The target was a type II toxin-antitoxin system PemK/MazF family toxin from Azospirillum doebereinerae.

Target sequence: MKRGDLVTIAQKGDYECKPRPAIVIQSDFFDAMDSVTVCLLTGERTEIATIRPALEPDEMNSLRERSWVQVDKIATIRRERVGKIFGRVSDTDMKRITASVAVFLGIA

Starting nanobody binder, numbered sequentially along the chain: QVQLVESGGGLVQPGGRLRLSCAASGFTSSINSMQWYRQSPGTERELVAAIGSGGVFKDYGDSVKGRFTISRDNAKTTVYLEMNSLKPEDTATYYCSAFTFSGDYWGRGTQVTVSS

Co-folded model of the target and the binder:
Amino acid sequence: MKRGDLVTIAQKGDYECKPRPAIVIQSDFFDAMDSVTVCLLTGERTEIATIRPALEPDEMNSLRERSWVQVDKIATIRRERVGKIFGRVSDTDMKRITASVAVFLGIA
Amino acid sequence: QVQLVESGGGLVQPGGRLRLSCAASGFTSSINSMQWYRQSPGTERELVAAIGSGGVFKDYGDSVKGRFTISRDNAKTTVYLEMNSLKPEDTATYYCSAFTFSGDYWGRGTQVTVSS
């Protein structure tokens, strides 16, 4: 897994629940760790673009509808909880996401 | 009715080649990606390769990089796994899967055995 990968994650105890899409936000330097840190994605419109940047579908990200990155929903999960890698965001979109995370965390 | 049907498995000698196919049918939701997984007895299922709906995003498991190639047809109904330089440790059941935001779907698997 690499920073900017779009993945699915399983919720606890669910075999029939919808997969939860998320984006990997941790540095690739830490790729050997047993855990991965992600932001969840949502299909619900949001009025707060600063903490929920929009992603438009493209050939690389494999999204089918406009989605929003929930930078307020940062989660660190076990690597085995990651289901599928289905896409990757552009460098431009990843820079926007990074900026939003920095604002949310008070480091920029 | 949603179906994923794998084909192309079999017995092959070390260093050999196989091409797996997965035909997808019956999907009403758009497919976000398709994948190949494999599992040997007593092990956990592992990702072999993934391909995004646009055919541009591709990902490979570390143990198969440079030897296996995932591709799909222009109609996006069939996904292929070209397997080259096969090793005994590639022996496994190979499963096709498809991810949609409505759910995950799995084929029944096809056996690949690499042995002298």

Every structure and binding effect described here was computed rather than measured.

## Trial 1: position 59

Our model suggested that D to G at binder position 59 hindered recognition of the target, so the starting design remained the incumbent. This CDR2 aspartate had only grazed target I85, yet the variant had no reliable pose. So faint a contact did not explain the loss.

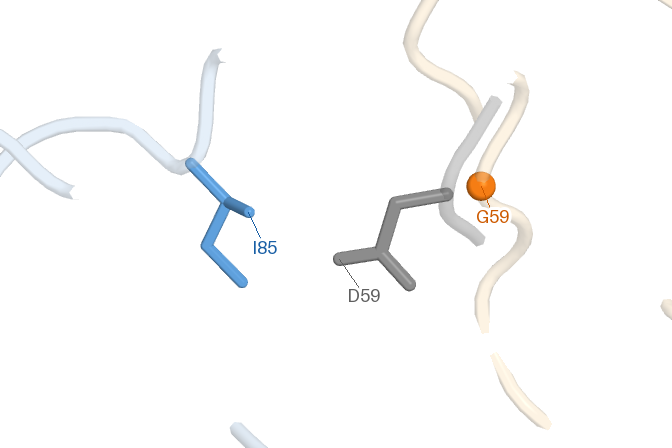
D to G at binder position 59 near target I85, with the old side chain gray, the new one orange and target residues blue. These views use one predicted model apiece and draw its polar contacts as dashes; a bond that most other predictions lack is treated as absent in the text.

## Trial 2: position 30

With S to Y at position 30, in CDR1, predicted affinity improved greatly, making this the incumbent. Serine had rested against target R64, while tyrosine reached L63 as well. Its broad ring probably covered more of this loop's greasy surface. Binder S53 also gained a backbone hydrogen bond to target S62.

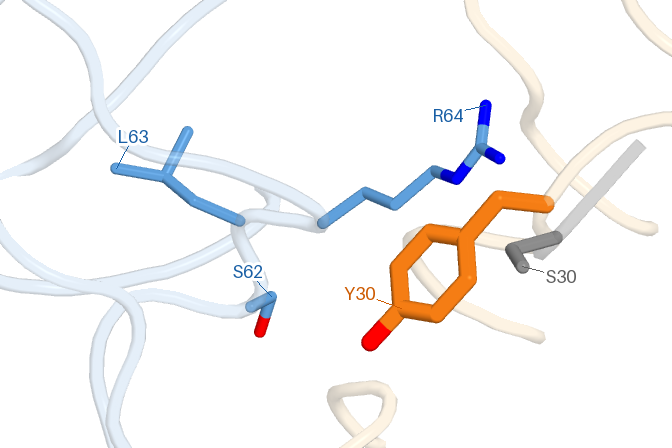
S to Y at position 30, with target S62, L63 and R64.

## Trial 3: position 54

For G to S at position 54, in CDR2, computed affinity held steady, and the incumbent stayed. Glycine had scarcely met target E59; serine lay against it and hydrogen-bonded to its backbone. Contacts with target K84 were reshuffled too, so gains and losses may have cancelled.

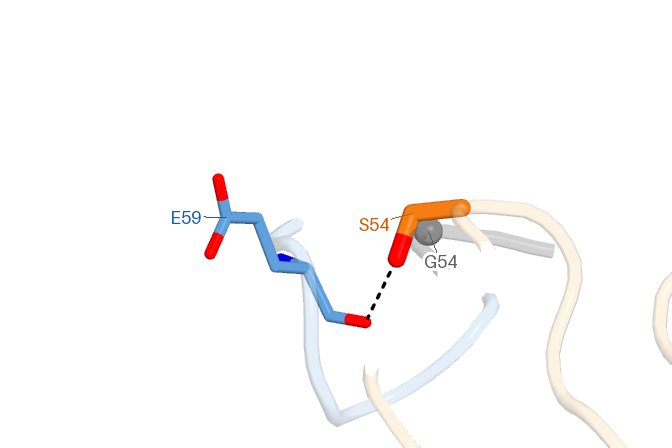
G to S at position 54, with target E59.

## Trial 4: position 33

The variant with S to F at position 33 was predicted to be a severely impaired binder and was discarded. The CDR1 serine had sat against target F86, and with phenylalanine no dependable pose emerged. There was probably too little room for a ring.

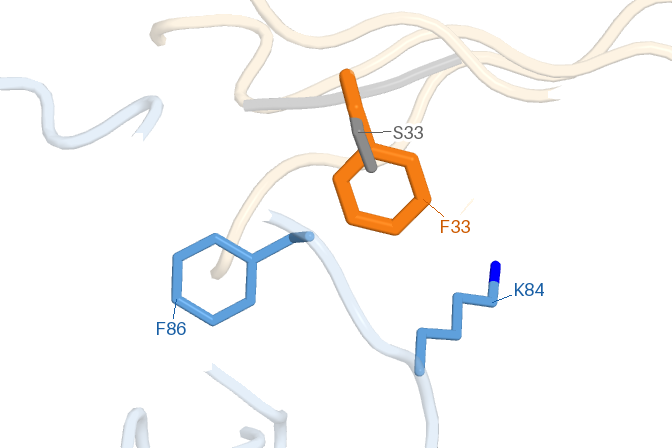
S to F at position 33, with target K84 and F86.

## Trial 5: position 33

With S to T at position 33, the predicted verdict was improved binding, and the mutation was kept. Threonine still lay against target F86, its extra methyl plausibly filling a small space. Binder F101 gained contact with target T8 and P19, and binder D104 a salt bridge to target K84, although some hydrogen bonds to K84 and S62 disappeared.

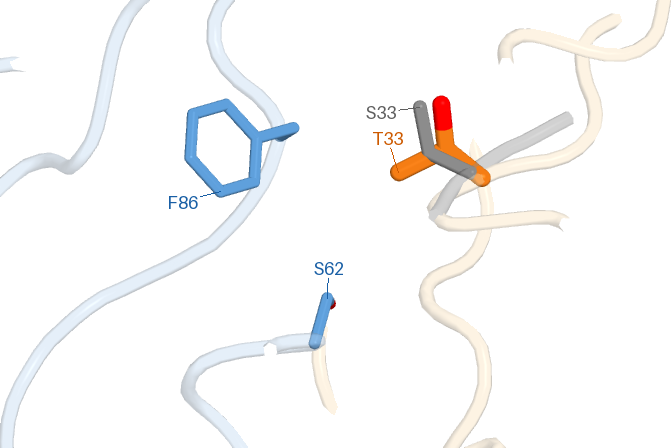
S to T at position 33, with target S62 and F86.

## Trial 6: positions 30, 54, 101 and 102

Y to R at position 30, G to S at 54, F to M at 101 and S to D at 102 together gave far weaker predicted binding than the incumbent, which stayed. No trustworthy pose remained. Binder Y30 had covered target L63 and R64, and F101, in CDR3, had covered T8, P19, P21 and F86. Losing both rings was a plausible cause, though no mutation could be singled out.

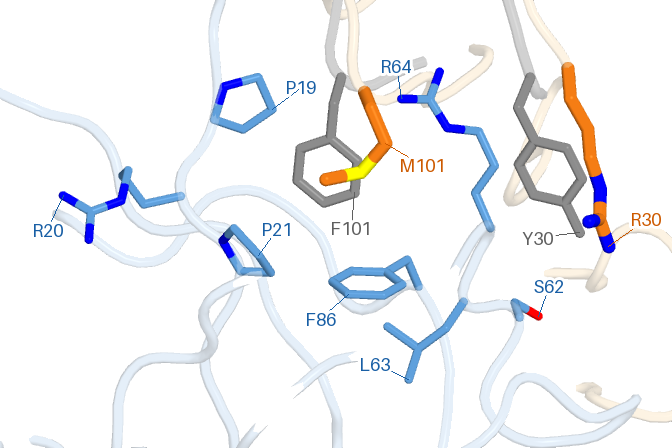
F to M at position 101 and Y to R at 30, with target residues including P19, P21, R64 and F86.

## Trial 7: positions 35, 52, 54 and 102

Our model suggested that Q to D at position 35, G to N at 52, G to S at 54 and S to D at 102 jointly enhanced recognition, and all were carried forward.

These positions had previously made little or no contact. Now D35 in CDR1 formed a salt bridge with target K84, while binder D104 lost its own, and D102 in CDR3 paired with target K18. In CDR2, N52 and S54 hydrogen-bonded to the backbone of target E59, with N52 also bonding to S62. Binder Y30 and T33 gained hydrogen bonds too. Acids facing lysines and donors facing exposed backbone made chemical sense, but the credit belonged to the group.

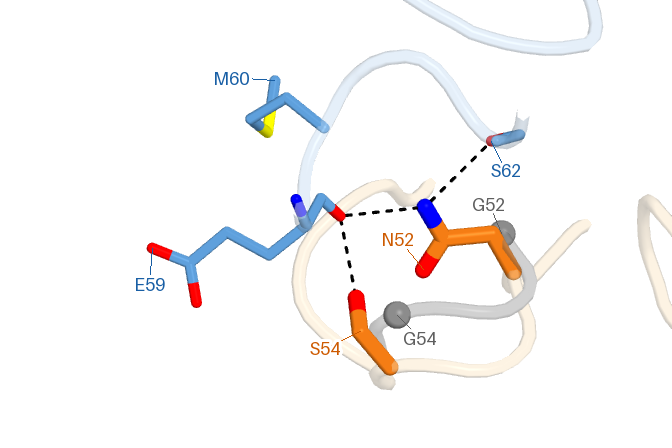
G to N at position 52 and G to S at 54, with target E59, M60 and S62.

## Trial 8: position 56

In silico, V to S at position 56 left affinity on par with the incumbent, and valine stayed. Both residues at this CDR2 position touched target E59 and M60. Serine added a hydrogen bond to E59, which perhaps only replaced bonds to water.

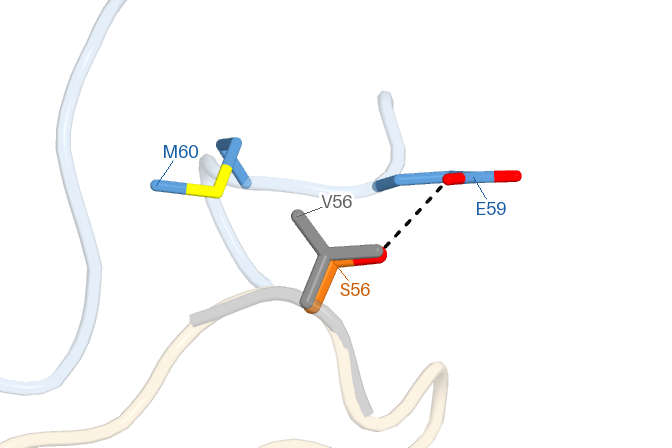
V to S at position 56, with target E59 and M60.

## Trial 9: positions 30, 33, 54 and 101

For Y to P at position 30, T to M at 33, S to I at 54 and F to I at 101, predicted affinity declined steeply, and the set was dropped. The variant could not be placed with confidence. It gave up two rings, along with the hydroxyl residues that had bonded to target K84 and E59, so several causes were possible.

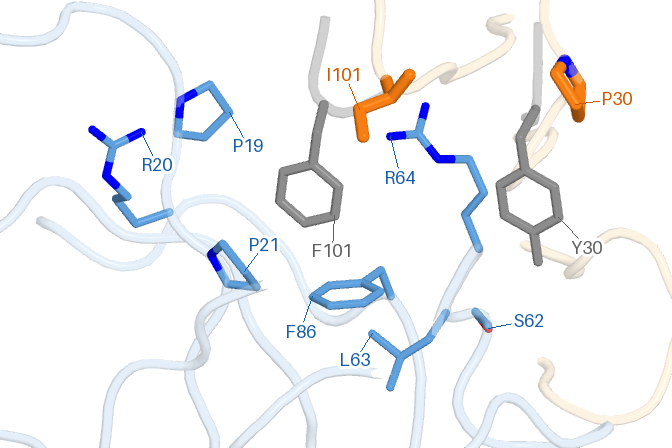
F to I at position 101 and Y to P at 30, laid onto the earlier pose, with target residues including P21, L63, R64 and F86.

## Trial 10: position 32

N to D at position 32, in CDR1, produced a far poorer binder in the model and was rejected. Asparagine had hydrogen-bonded to the backbone of target S62, and aspartate yielded no reliable pose. The two are similar in shape, but aspartate is charged and lacks a side-chain donor, so it may have faced a backbone carbonyl it could not satisfy.

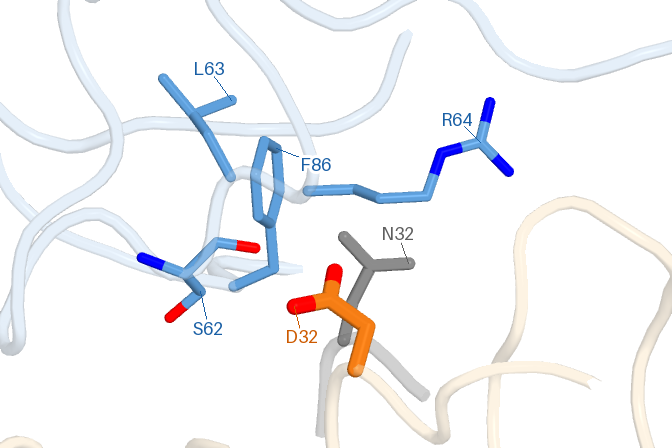
N to D at position 32, laid onto the earlier pose, with target S62, L63, R64 and F86.

## Trial 11: positions 32, 52, 54 and 56

For N to D at position 32, N to G at 52, S to D at 54 and V to S at 56, the computed verdict was much worse binding, and the incumbent stood. The pose became uncertain. The first three mutations removed residues bonded to target S62 and E59, and placed an acid near E59. Since D32 alone had caused a large predicted loss, little could be learned about the others.

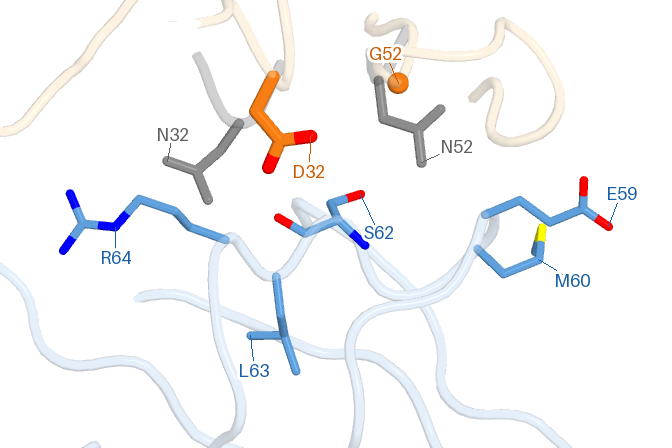
N to G at position 52 and N to D at 32, laid onto the earlier pose, with target E59, M60, S62, L63 and R64.

## Trial 12: position 56

V to M at position 56 was predicted to be equivalent to the incumbent and was not adopted. Methionine kept the contact with target E59 but lost M60. With valine, serine and methionine faring alike, this position appeared tolerant.

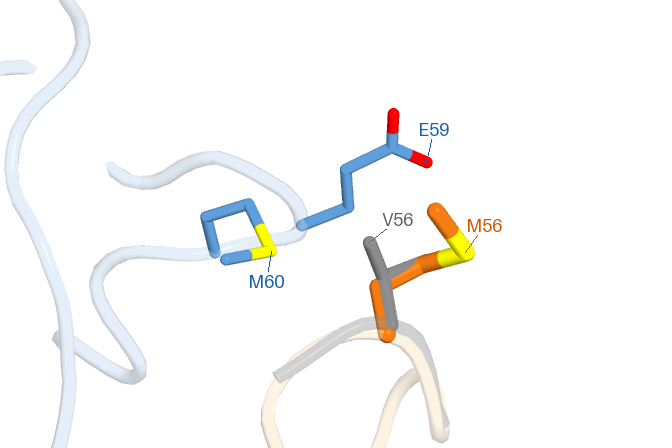
V to M at position 56, with target E59 and M60.

## Trial 13: position 30

Our model suggested that Y to S at position 30 hindered recognition, so tyrosine stayed. It had lain along target S62, L63 and R64, bonding to the backbone of the first two, whereas serine merely brushed R64. Binder F101 also lost target T8 and P19. This reversal supported the value of the ring.

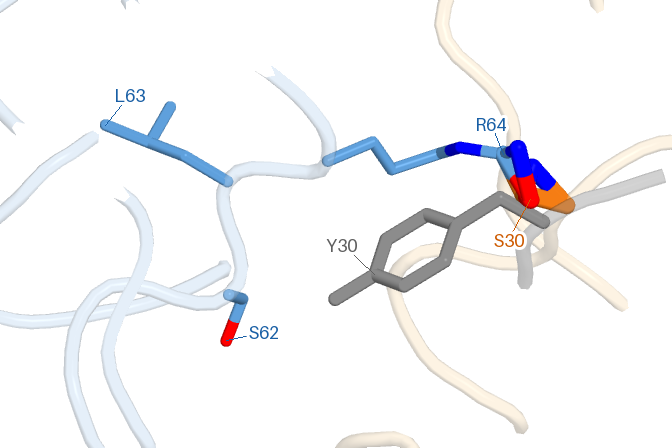
Y to S at position 30, with target S62, L63 and R64.

## Trial 14: position 54

In silico, S to N at position 54 lowered affinity sharply, and serine was retained. Asparagine still touched target E59 but lost the backbone hydrogen bond, while binder Y30 lost target S62 and binder F101 lost target T8. Because glycine had managed without that bond, the likelier problem was extra bulk shifting the interface.

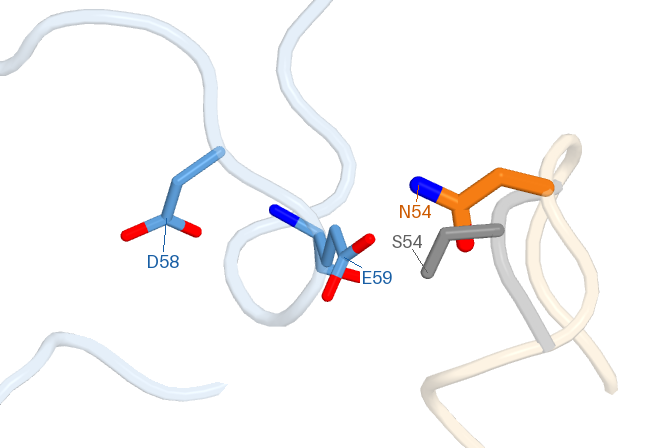
S to N at position 54, with target D58 and E59.

## Trial 15: positions 30, 57, 99 and 101

With Y to W at position 30, F to W at 57, F to Q at 99 and F to H at 101, computed affinity fell heavily, and none was kept. No credible pose was found. Binder F57, in CDR2, had lain across target M60, I85, F86 and G87, and F99, in CDR3, against T8, K84 and F86. Larger rings at 30 and 57, or polar groups at 99 and 101, could have spoiled the fit.

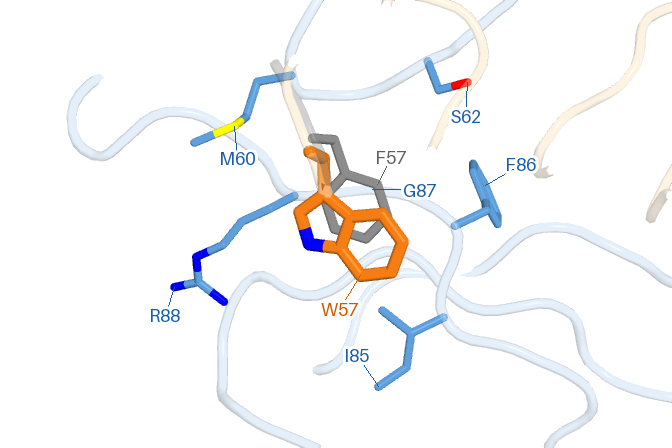
F to W at position 57, with target M60, S62, I85, F86, G87 and R88.

## Trial 16: positions 32, 52, 57 and 101

The variant with N to Y at position 32, N to I at 52, F to H at 57 and F to L at 101 was predicted to be badly impaired and was set aside. It had no dependable pose. Both amides bonded to target S62 were gone, as were two phenylalanines touching target F86, and their effects could not be separated.

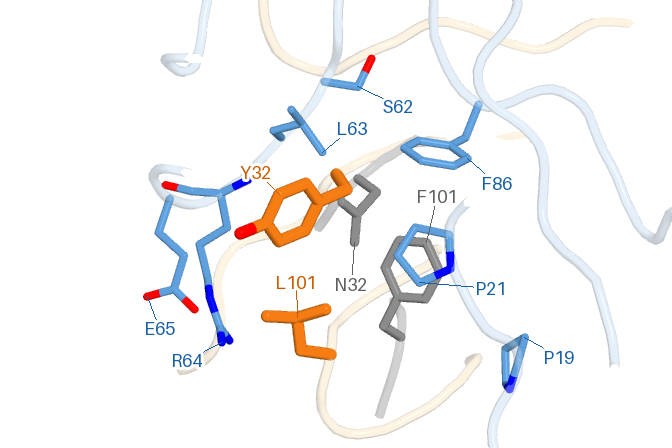
F to L at position 101 and N to Y at 32, laid onto the earlier pose, with target residues including P21, S62 and F86.

## Trial 17: positions 57, 59, 99 and 102

For F to Y at position 57, D to E at 59, F to A at 99 and D to I at 102, the modelled verdict was much worse binding, leaving the incumbent in place. The pose was again unreliable. Alanine removed a ring from target F86, isoleucine could not pair with target K18, and tyrosine brought a hydroxyl to a largely nonpolar patch. Any of the four mutations might have contributed.

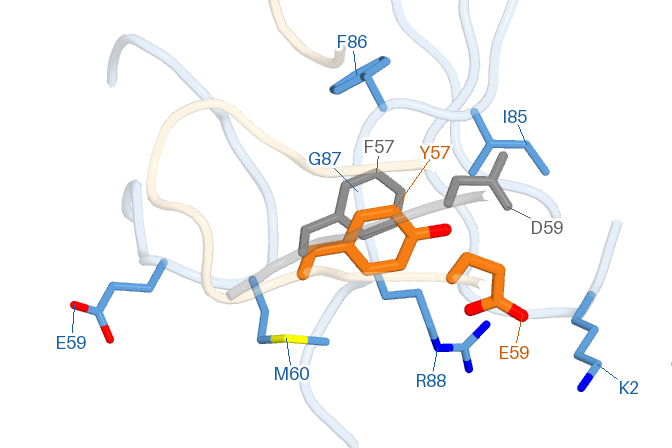
F to Y at position 57 and D to E at 59, with target residues including M60, I85, F86 and R88.

## What this target wanted

The best design came from trial 7, carrying Y30, T33, D35, N52, S54 and D102. It had a confidently modelled interface and far stronger predicted binding than the start.

Final sequence: QVQLVESGGGLVQPGGRLRLSCAASGFTSYINTMDWYRQSPGTERELVAAINSSGVFKDYGDSVKGRFTISRDNAKTTVYLEMNSLKPEDTATYYCSAFTFDGDYWGRGTQVTVSS

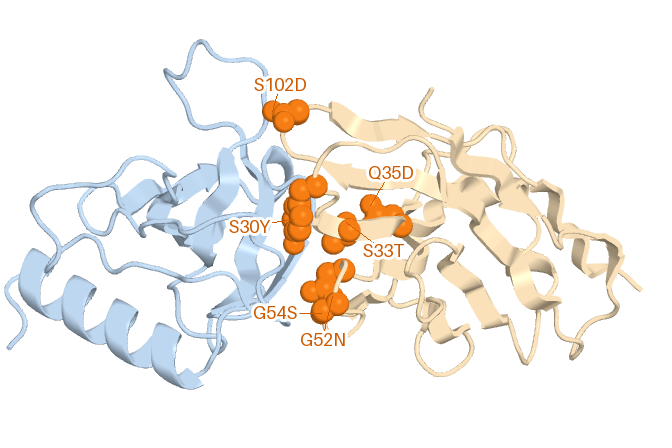
The whole final complex, with the target pale blue, the binder pale orange and side chains differing from the start as orange spheres.

The predictions favored a nonpolar core around target F86, made of binder F57, F99 and F101, although these were only ever changed in combinations. Beside it, they favored a small residue at 33, with threonine the best tried, and tyrosine at 30 along target S62 to R64.

Along the target loop from E59 to S62, they favored compact, neutral hydrogen-bond donors: binder N32, N52 and S54, though glycine at 54 did about as well when compared directly. Aspartates at 35 and 102 matched target K84 and K18, and, like N52, were supported only as part of a group. Binder position 56 accepted varied side chains.

The predictions argued against phenylalanine at binder position 33, aspartate at 32, asparagine at 54, glycine at 59 and a return to serine at 30. An added hydrogen bond alone did not ensure a predicted gain.